Modelling a minibinder against the acetyltransferase of Halobacteriovorax marinus

A phenylalanine on the surface of one target helix is the landmark of this site: a flat, greasy ring beside a leucine from the same helix, with a valine on a neighboring strand. Around that oily patch lie charged residues, so a binder here has to satisfy both characters at once. The target is an acetyltransferase from Halobacteriovorax marinus, and the sequence shown may be one domain of it. Everything here is in silico: structures are modelled, and each verdict on binding is a prediction from a model's score of the interface, not a measurement.

Target sequence: MDLKISKSFNQNAIATLYKNKHDLKLAFPSAKYPVDMKDWHDWIEKTESENFSLLWENKDGFISHLAIKSFREKPGIVYLCFFIIDEKYRGKGLSSKILDDAYRFVREELSKSELWLVVDPKNKKAFNIYLNEGFKVIDEREAGLRMMKQL

Starting binder, 81 residues: QSEEERARALLRAAGIIRALLRFNGGRDFEDVSELFENIIRNQYDEEERSELRKLFEDIVENYDDDDDDDDDDDDDDDFFQ

Modelled complex:
Amino acid sequence: MDLKISKSFNQNAIATLYKNKHDLKLAFPSAKYPVDMKDWHDWIEKTESENFSLLWENKDGFISHLAIKSFREKPGIVYLCFFIIDEKYRGKGLSSKILDDAYRFVREELSKSELWLVVDPKNKKAFNIYLNEGFKVIDEREAGLRMMKQL
Amino acid sequence: QSEEERARALLRAAGIIRALLRFNGGRDFEDVSELFENIIRNQYDEEERSELRKLFEDIVENYDDDDDDDDDDDDDDDFFQ
Repeated sequence: MDLKISKSFNQNAIATLYKNKHDLKLAFPSAKYPVDMKDWHDWIEKTESENFSLLWENKDGFISHLAIKSFREKPGIVYLCFFIIDEKYRGKGLSSKILDDAYRFVREELSKSELWLVVDPKNKKAFNIYLNEGFKVIDEREAGLRMMKQL
Repeated sequence: QSEEERARALLRAAGIIRALLRFNGGRDFEDVSELFENIIRNQYDEEERSELRKLFEDIVENYDDDDDDDDDDDDDDDFFQ
């Protein structure tokens, strides 16, 4: 599978990966369903951060997507957002390889050593993936528990 | 490890337990227990885990679900039967 990194979201990828309303609600609760690209464009074009779309695909289609948000005024703080694996690729042990690619990008291309995220602990599958990846719970935010991994 | 460091760690763990209870609606203690076990296995040493499990039990035992007690307008139907 190939990783493509961009400063904008691929509309076909987002619409395909988020065809399920429940998945969209878990990843981007305030976004409209079906996918409305205005929500996604508004998010990635915010000027307080440098934002990246990471898209994994193969010849058969889109496998996974996540976004990286690097705050301009908080050096060293980078957030992982919108992590999704396409339904037909779930349960196959791909999350660790996909996340390893993301860790490498943050460390090598952005020169950052900490990766942060917020996850609702009711999303038990994602929460346990992050625990198994070495993310540690730090505190809470309105939307969930805030976790951090030292890269 | 200093007594201040240990106290601070326990306070942080208590905050995490209370947050888990809040995000799970404060009612599904089995799910909260499972989530907390996974956290302590991941980010705490074996020596700390026994104390953290006791802390969890203490917090859950004293957990006060405050979304009901007043609004029950004495249920008249039970007395009219």

The landmark is the target's F127, its helix neighbor is L131, and the valine is V137. In the starting model, two binder helices cover them. From helix 1, I16 packs on V137, L20 on P121, and F23 on P121, E142, A143, G144 and L145, while R22 forms a salt bridge with E140. From helix 2, L35 and I39 cover F127, D31 pairs with K124, N38 hydrogen-bonds to N128, and N42 and Q43 reach toward the strand that holds V137. Each candidate below changes two binder residues in the parent, meaning the best design so far.

The first candidate carries L35K and N38I, both on helix 2. L35 packs on the target's P121 and F127, and N38 hydrogen-bonds to N128. The pair is computed to be very unfavorable, so the parent stays. The model finds no reliable placement for this candidate, so its new contacts can't be read. A likely reason is mismatched polarity, with a charge facing F127 and a greasy side chain facing N128.

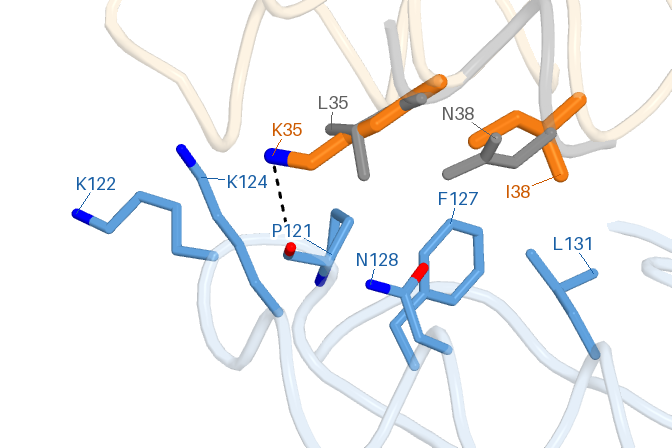
L35K and N38I in close-up, with old side chains gray, new ones orange, and the target's P121, K122, K124, F127, N128 and L131 blue. Dashes in these pictures mark polar contacts in a single prediction; a bond that most other predictions lack is treated as absent in the text.

Next come I16D and D31S. I16 sits on helix 1 against the target's V137, and D31, on helix 2, makes a salt bridge with K124. Predicted affinity is far lower, and the parent is kept. Again the placement is too uncertain to interpret. The swaps put a charge where an oily residue met V137 and remove the charge that met K124; either could plausibly hurt.

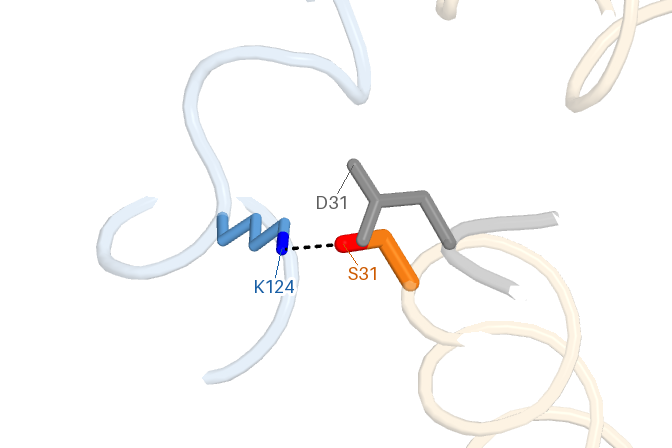
D31S in close-up, with the target's K124.

I39V and Q43N both fall on helix 2. I39 packs on the target's F127, L131 and V137; Q43 packs on K136 and V137, and its side chain hydrogen-bonds to the backbone of V137. This candidate comes out far behind in the prediction, leaving the parent in place. V39 still covers F127 and L131 but loses V137, while N43 makes only slight contact with L131, F135 and K136. F23 gains contact with E140, and N42 loses its hydrogen bond to the backbone of F135. Asparagine is shorter than glutamine, which may explain the lost reach at 43, though the pair can't be separated here.

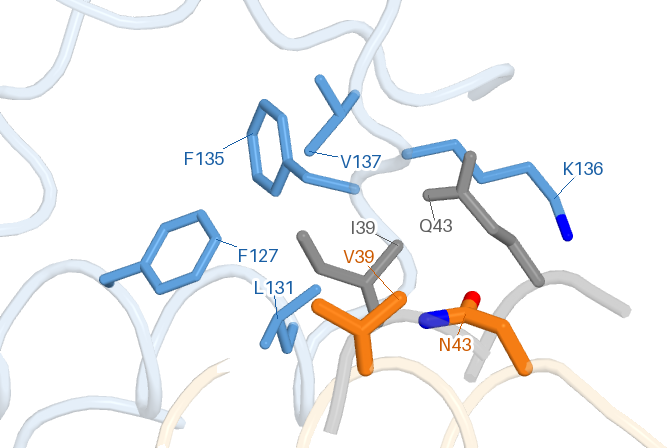
I39V and Q43N in close-up, with the target's F127, L131, F135, K136 and V137.

I16L and I39K alter one residue on each helix. I16 touches the target's V137, and I39 spans F127, L131 and V137. The pair is expected to reduce affinity severely, so neither swap is carried forward. No trustworthy pose emerges. Since leucine is as oily as isoleucine, the lysine facing a greasy patch is the likelier problem, but that is an inference.

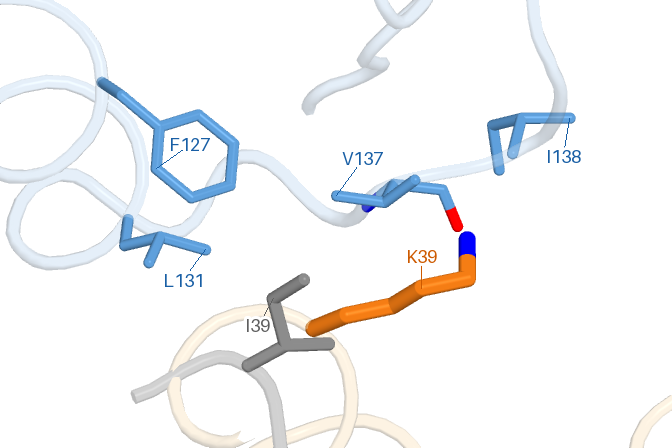
I39K laid onto the earlier design's pose, with the target's F127, L131, V137 and I138.

In F23L and Q43R, the first swap replaces the phenylalanine on helix 1 that packs on the target's P121, E142, A143, G144 and L145. The second replaces the glutamine that packs on K136 and V137 and hydrogen-bonds to the backbone of V137. By the score the result is greatly inferior, and the parent holds. The model can't place this candidate dependably either. Leucine lacks the aromatic ring, and arginine brings a positive charge near K136, so both swaps are suspects.

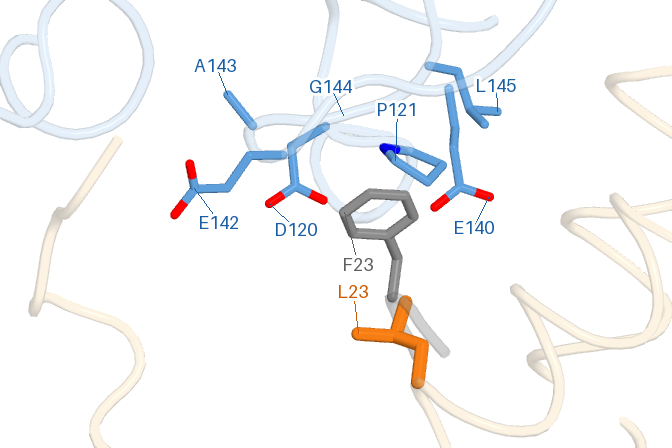
F23L laid onto the earlier design's pose, with the target's D120, P121, E140, E142, A143, G144 and L145.

F23M comes with D31A. The parent's F23 has the contacts just described, and D31 pairs with the target's K124. Predicted affinity is lower, and the parent remains. In a shifted pose, M23 packs on P121, E140, G144 and L145, and its own backbone hydrogen-bonds to K122. A31 has no lasting contact with the target, and N42 loses its bond to the backbone of F135. The missing charge opposite K124 is one plausible cost, and the missing ring at 23 is another.

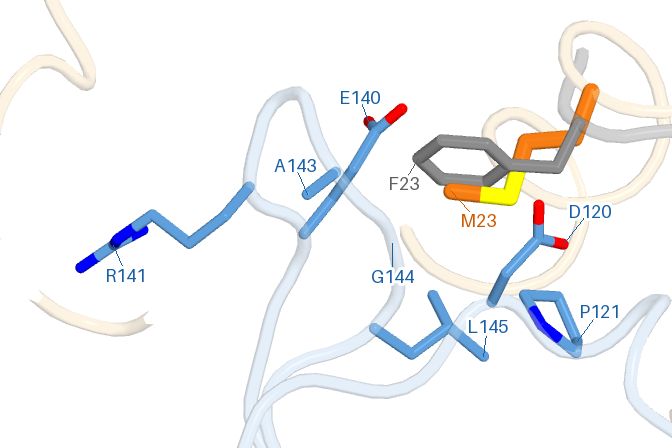
F23M in close-up, with the target's D120, P121, E140, R141, A143, G144 and L145.

I16W and N38H test larger, aromatic side chains. I16 packs on the target's V137, and N38 hydrogen-bonds to N128. The prediction is essentially level with the parent, which is retained. W16 packs on V137 and D139, with its backbone hydrogen-bonding to E140; H38 keeps the bond to N128 and adds contact with L131. But the pose shifts, R22 loses its salt bridge with E140, and N42 loses L131 and the backbone of F135. Gains and losses may simply offset each other.

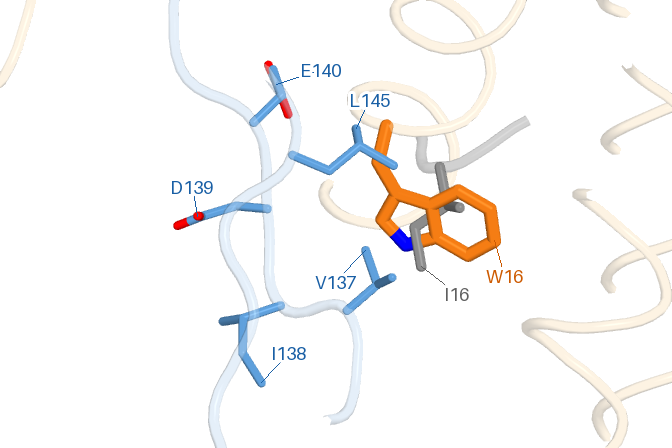
I16W in close-up, with the target's V137, I138, D139, E140 and L145.

R22K and F23L are neighbors on helix 1. R22 forms a salt bridge with the target's E140, and F23 packs on P121, E142, A143, G144 and L145. This candidate is computed to be unfavorable, so the parent is unchanged. K22 has no stable partner, and L23 holds P121, G144 and L145 but gives up E142 and A143. The smaller side chain at 23 and the lost ion pair both fit the drop.

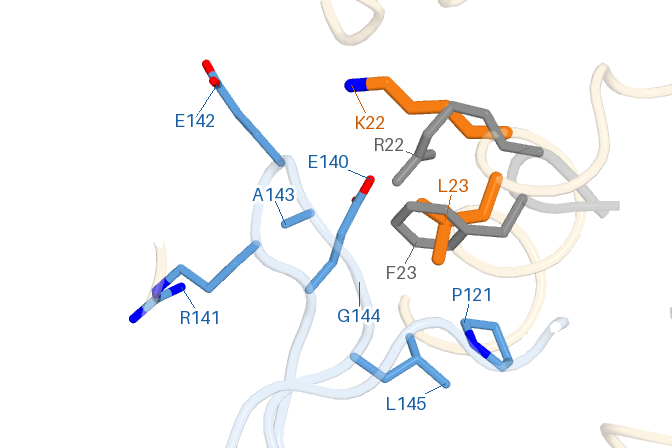
F23L and R22K in close-up, with the target's P121, E140, R141, E142, A143, G144 and L145.

R12Q and N42H follow. R12, on helix 1, only grazes the target's I138, while N42, on helix 2, packs on L131 and hydrogen-bonds to the backbone of F135. Here the candidate is superior by the score, and both swaps pass into the new parent. Q12 still makes only slight contact, now with V137 and I138. H42 keeps L131 and trades the F135 bond for one to N132, in a shifted pose. Histidine offers both a ring and a polar group, which suits L131 beside N132, although the two swaps aren't tested apart.

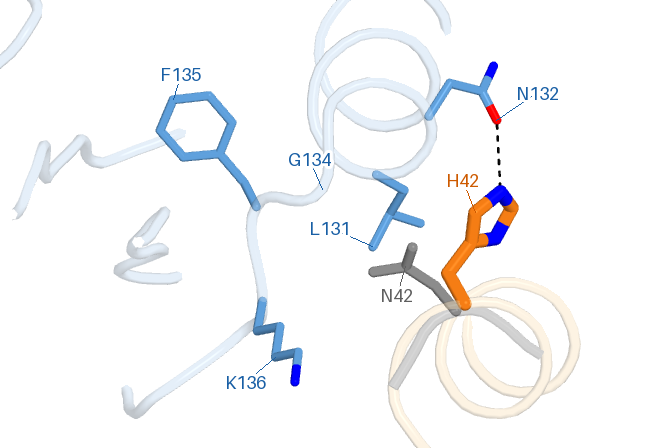
N42H in close-up, with the target's L131, N132, G134, F135 and K136.

On this parent, I16D and F23L are tried together. I16 packs on the target's V137, and F23 on P121, E142, A143, G144 and L145. The pair falls far behind in the prediction and is dropped. D16 still lies against V137, Q12 gains a hydrogen bond to that residue's backbone, and L23 keeps P121, G144 and L145 while its own backbone bonds to K122. An acid against valine is a poor match in polarity, and the aromatic ring is gone as well.

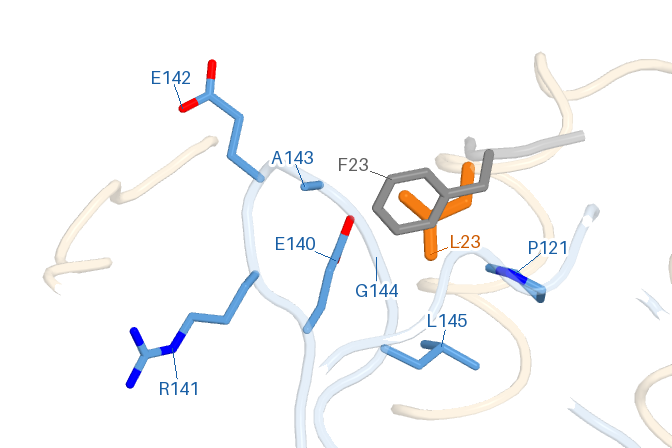
F23L in close-up, with the target's P121, E140, R141, E142, A143, G144 and L145.

F23H is paired with R49L. F23 has the same five target neighbors as before, and R49, on helix 3, has no steady contact with the target. Predicted affinity is about equal, so the parent stays. In a shifted pose, H23 packs only on P121 and G144 but hydrogen-bonds to E140 and to the backbone of R141; L49 remains without a partner. Polar contacts may make up for the lost packing.

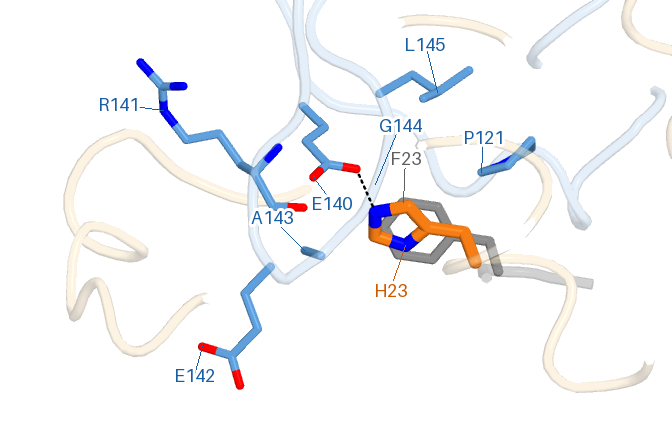
F23H in close-up, with the target's P121, E140, R141, E142, A143, G144 and L145.

R22K and D31E each keep the sign of the charge. R22 has its salt bridge with the target's E140, and D31 packs on and pairs with K124. The score barely distinguishes this candidate from the parent, which is kept. K22 and E31 make the same salt bridges as their predecessors, despite a shift in pose. Conserved charge is the simple explanation.

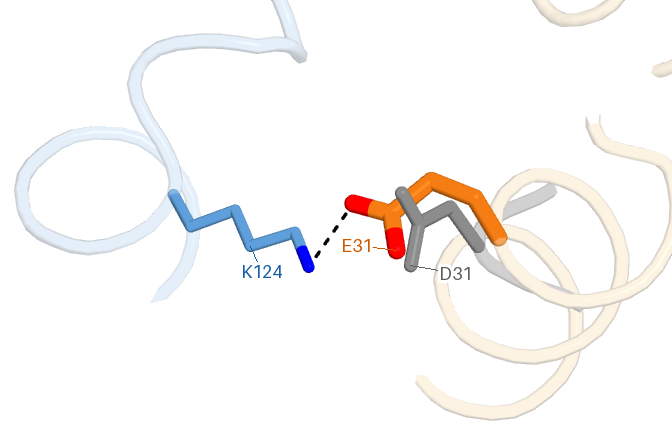
D31E in close-up, with the target's K124.

I39V returns, now with D70G. In this parent I39 packs on the target's F127 and V137, while D70, in the C-terminal loop, touches nothing on the target. The candidate is expected to enhance affinity, and both swaps join the parent. V39 packs on F127 and L131. Elsewhere L20 gains L145, L35 gains K124, and F23 exchanges L145 for E140; G70 stays clear of the target. Valine is still oily enough for this patch, but what D70G contributes is unknown.

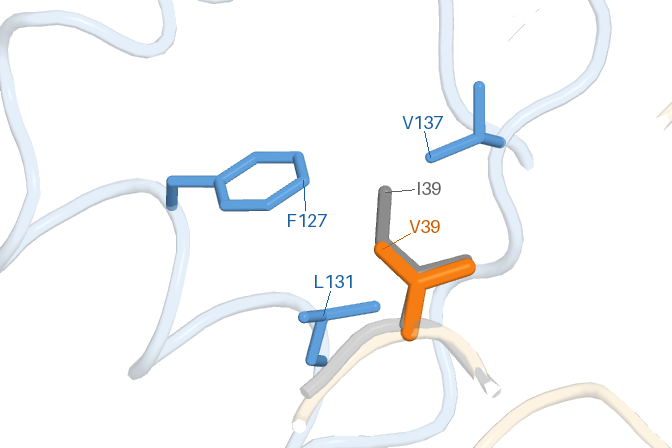
I39V in close-up, with the target's F127, L131 and V137.

F23Y and D74F come next. F23 now packs on the target's P121, E140, E142, A143 and G144, and D74, in the loop, has no steady contact. The pair is computed to be strongly unfavorable, and the parent survives. Y23 keeps most of that packing and hydrogen-bonds to the backbones of R141, E142 and G144. Q12 gains a bond to the backbone of V137, L20 loses L145, and F74 finds no partner. These contacts don't explain so large a drop.

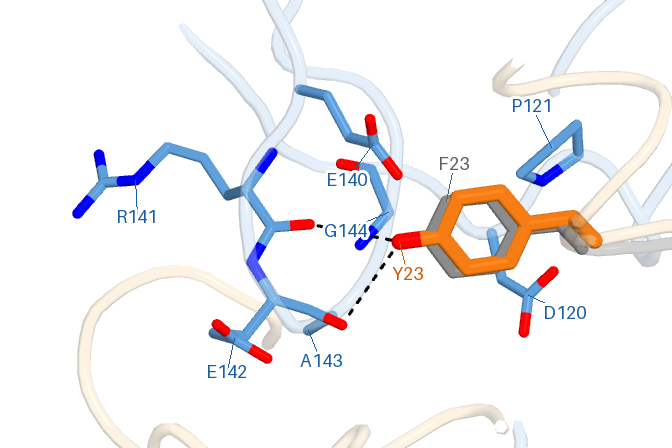
F23Y in close-up, with the target's D120, P121, E140, R141, E142, A143 and G144.

F79D and F80V move to the C-terminal tail. In the parent, F79 packs on the target's P29 and V118, and F80 on W43 and F82. The outcome is a near tie, so the parent stands. D79 and V80 both lose the target; F23 loses E142, D78 its salt bridge with K69, and Q81 its backbone pairing with A27. That so much can go at so little predicted cost suggests these tail contacts carry little weight.

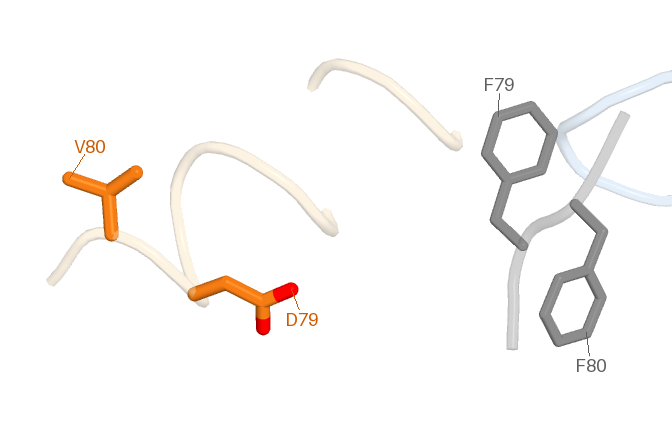
F80V and F79D, with the old binder laid onto the new pose and no target residue close enough to be drawn.

F79M and F80Y revisit the same two phenylalanines and their contacts with P29, V118, W43 and F82. Once more the prediction hardly moves, and the swaps are not adopted. M79 only brushes A143 and Y80 only brushes W43, while L20 loses L145 and Q81 its hydrogen bond to Y130. This too fits a tail with a small role in the score.

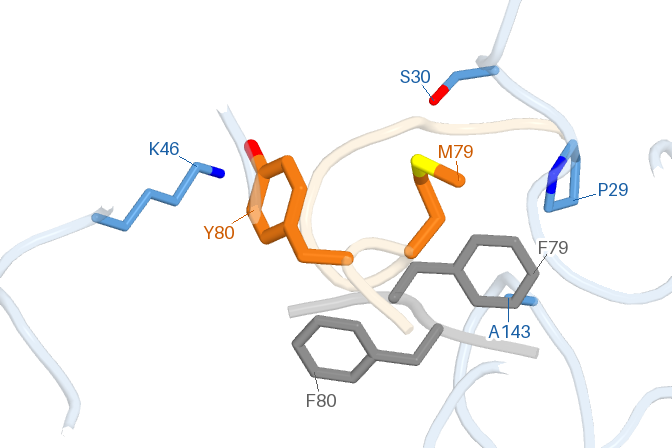
F80Y and F79M, with the old binder laid onto the new pose and the target's P29, S30, K46 and A143.

H42Y and D78Y span helix 2 and the tail. H42 packs on the target's L131 and N132 and hydrogen-bonds to N132; D78 pairs with K69 but lies near the like-charged E48. Neither ahead nor behind to any real degree, the candidate leaves the parent in place. Y42 reproduces all of H42's contacts, as another ring with a polar group might. Y78 makes faint contact with A27 and F82, L20 loses L145, and Q81 loses its pairing with A27.

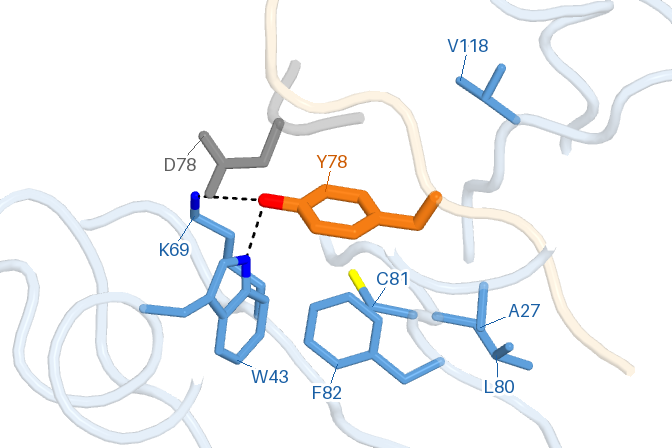
D78Y, with the old binder laid onto the new pose and the target's A27, W43, K69, L80, C81, F82 and V118.

N38F and Q81I both replace polar residues with oily ones. N38 hydrogen-bonds to the target's N128; Q81 pairs with A27 backbone to backbone, packs on F83 and hydrogen-bonds to Y130. The candidate is inferior by the score, and the parent is kept. F38 packs on N128 without the hydrogen bond, and I81 touches only V118. L20 also loses L145, and V39 loses L131. Lost polar contacts are a reasonable suspicion, with the share of each swap unresolved.

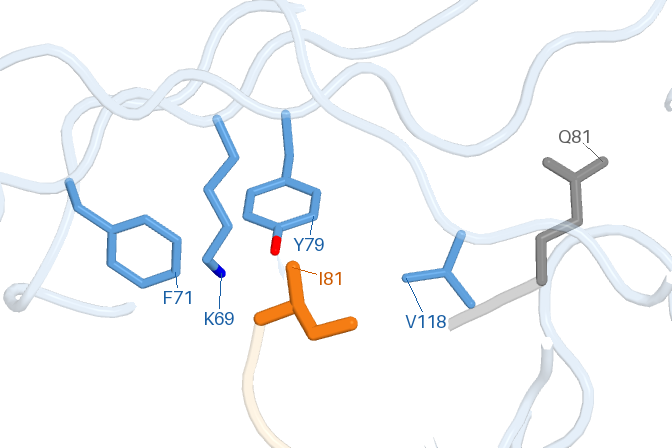
Q81I, with the old binder laid onto the new pose and the target's K69, F71, Y79 and V118.

The best design overall is therefore the parent carrying R12Q, N42H, I39V and D70G. Its predicted affinity is far higher than that of the starting binder, and its interface is modelled with confidence.

Best design: QSEEERARALLQAAGIIRALLRFNGGRDFEDVSELFENVIRHQYDEEERSELRKLFEDIVENYDDDDDDGDDDDDDDDFFQ

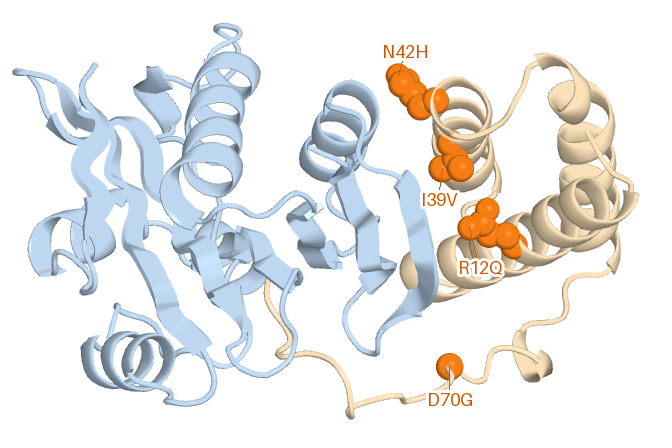
The whole final complex, with the target pale blue, the binder pale orange, and the side chains that differ from the start as orange spheres.

The predictions favor a binder that keeps oily side chains over F127, L131, V137 and P121. Position 39 accepts isoleucine or valine, and the lysine tried there fares badly. Leucine suits 35. At 16, isoleucine serves well and tryptophan holds level, while both candidates with aspartate fall far behind. At 23, phenylalanine is never surpassed: leucine, methionine and tyrosine all appear in weaker candidates, and only histidine keeps pace.

Around that core, polarity and charge should match the target. An acid at 31 faces K124, and a base at 22 faces E140. Position 38 favors asparagine or histidine near N128 over isoleucine or phenylalanine. Position 42 suits a ring with a polar group, by L131 and N132. Glutamine at 43 is best left alone, since both candidates that change it drop sharply. The tail tolerates change at 78 to 80, while 81 is less certain. Because swaps came in pairs, these are leanings, not proofs. What to avoid is clearer: charge against the oily patch, and the loss of charged partners for K124 and E140.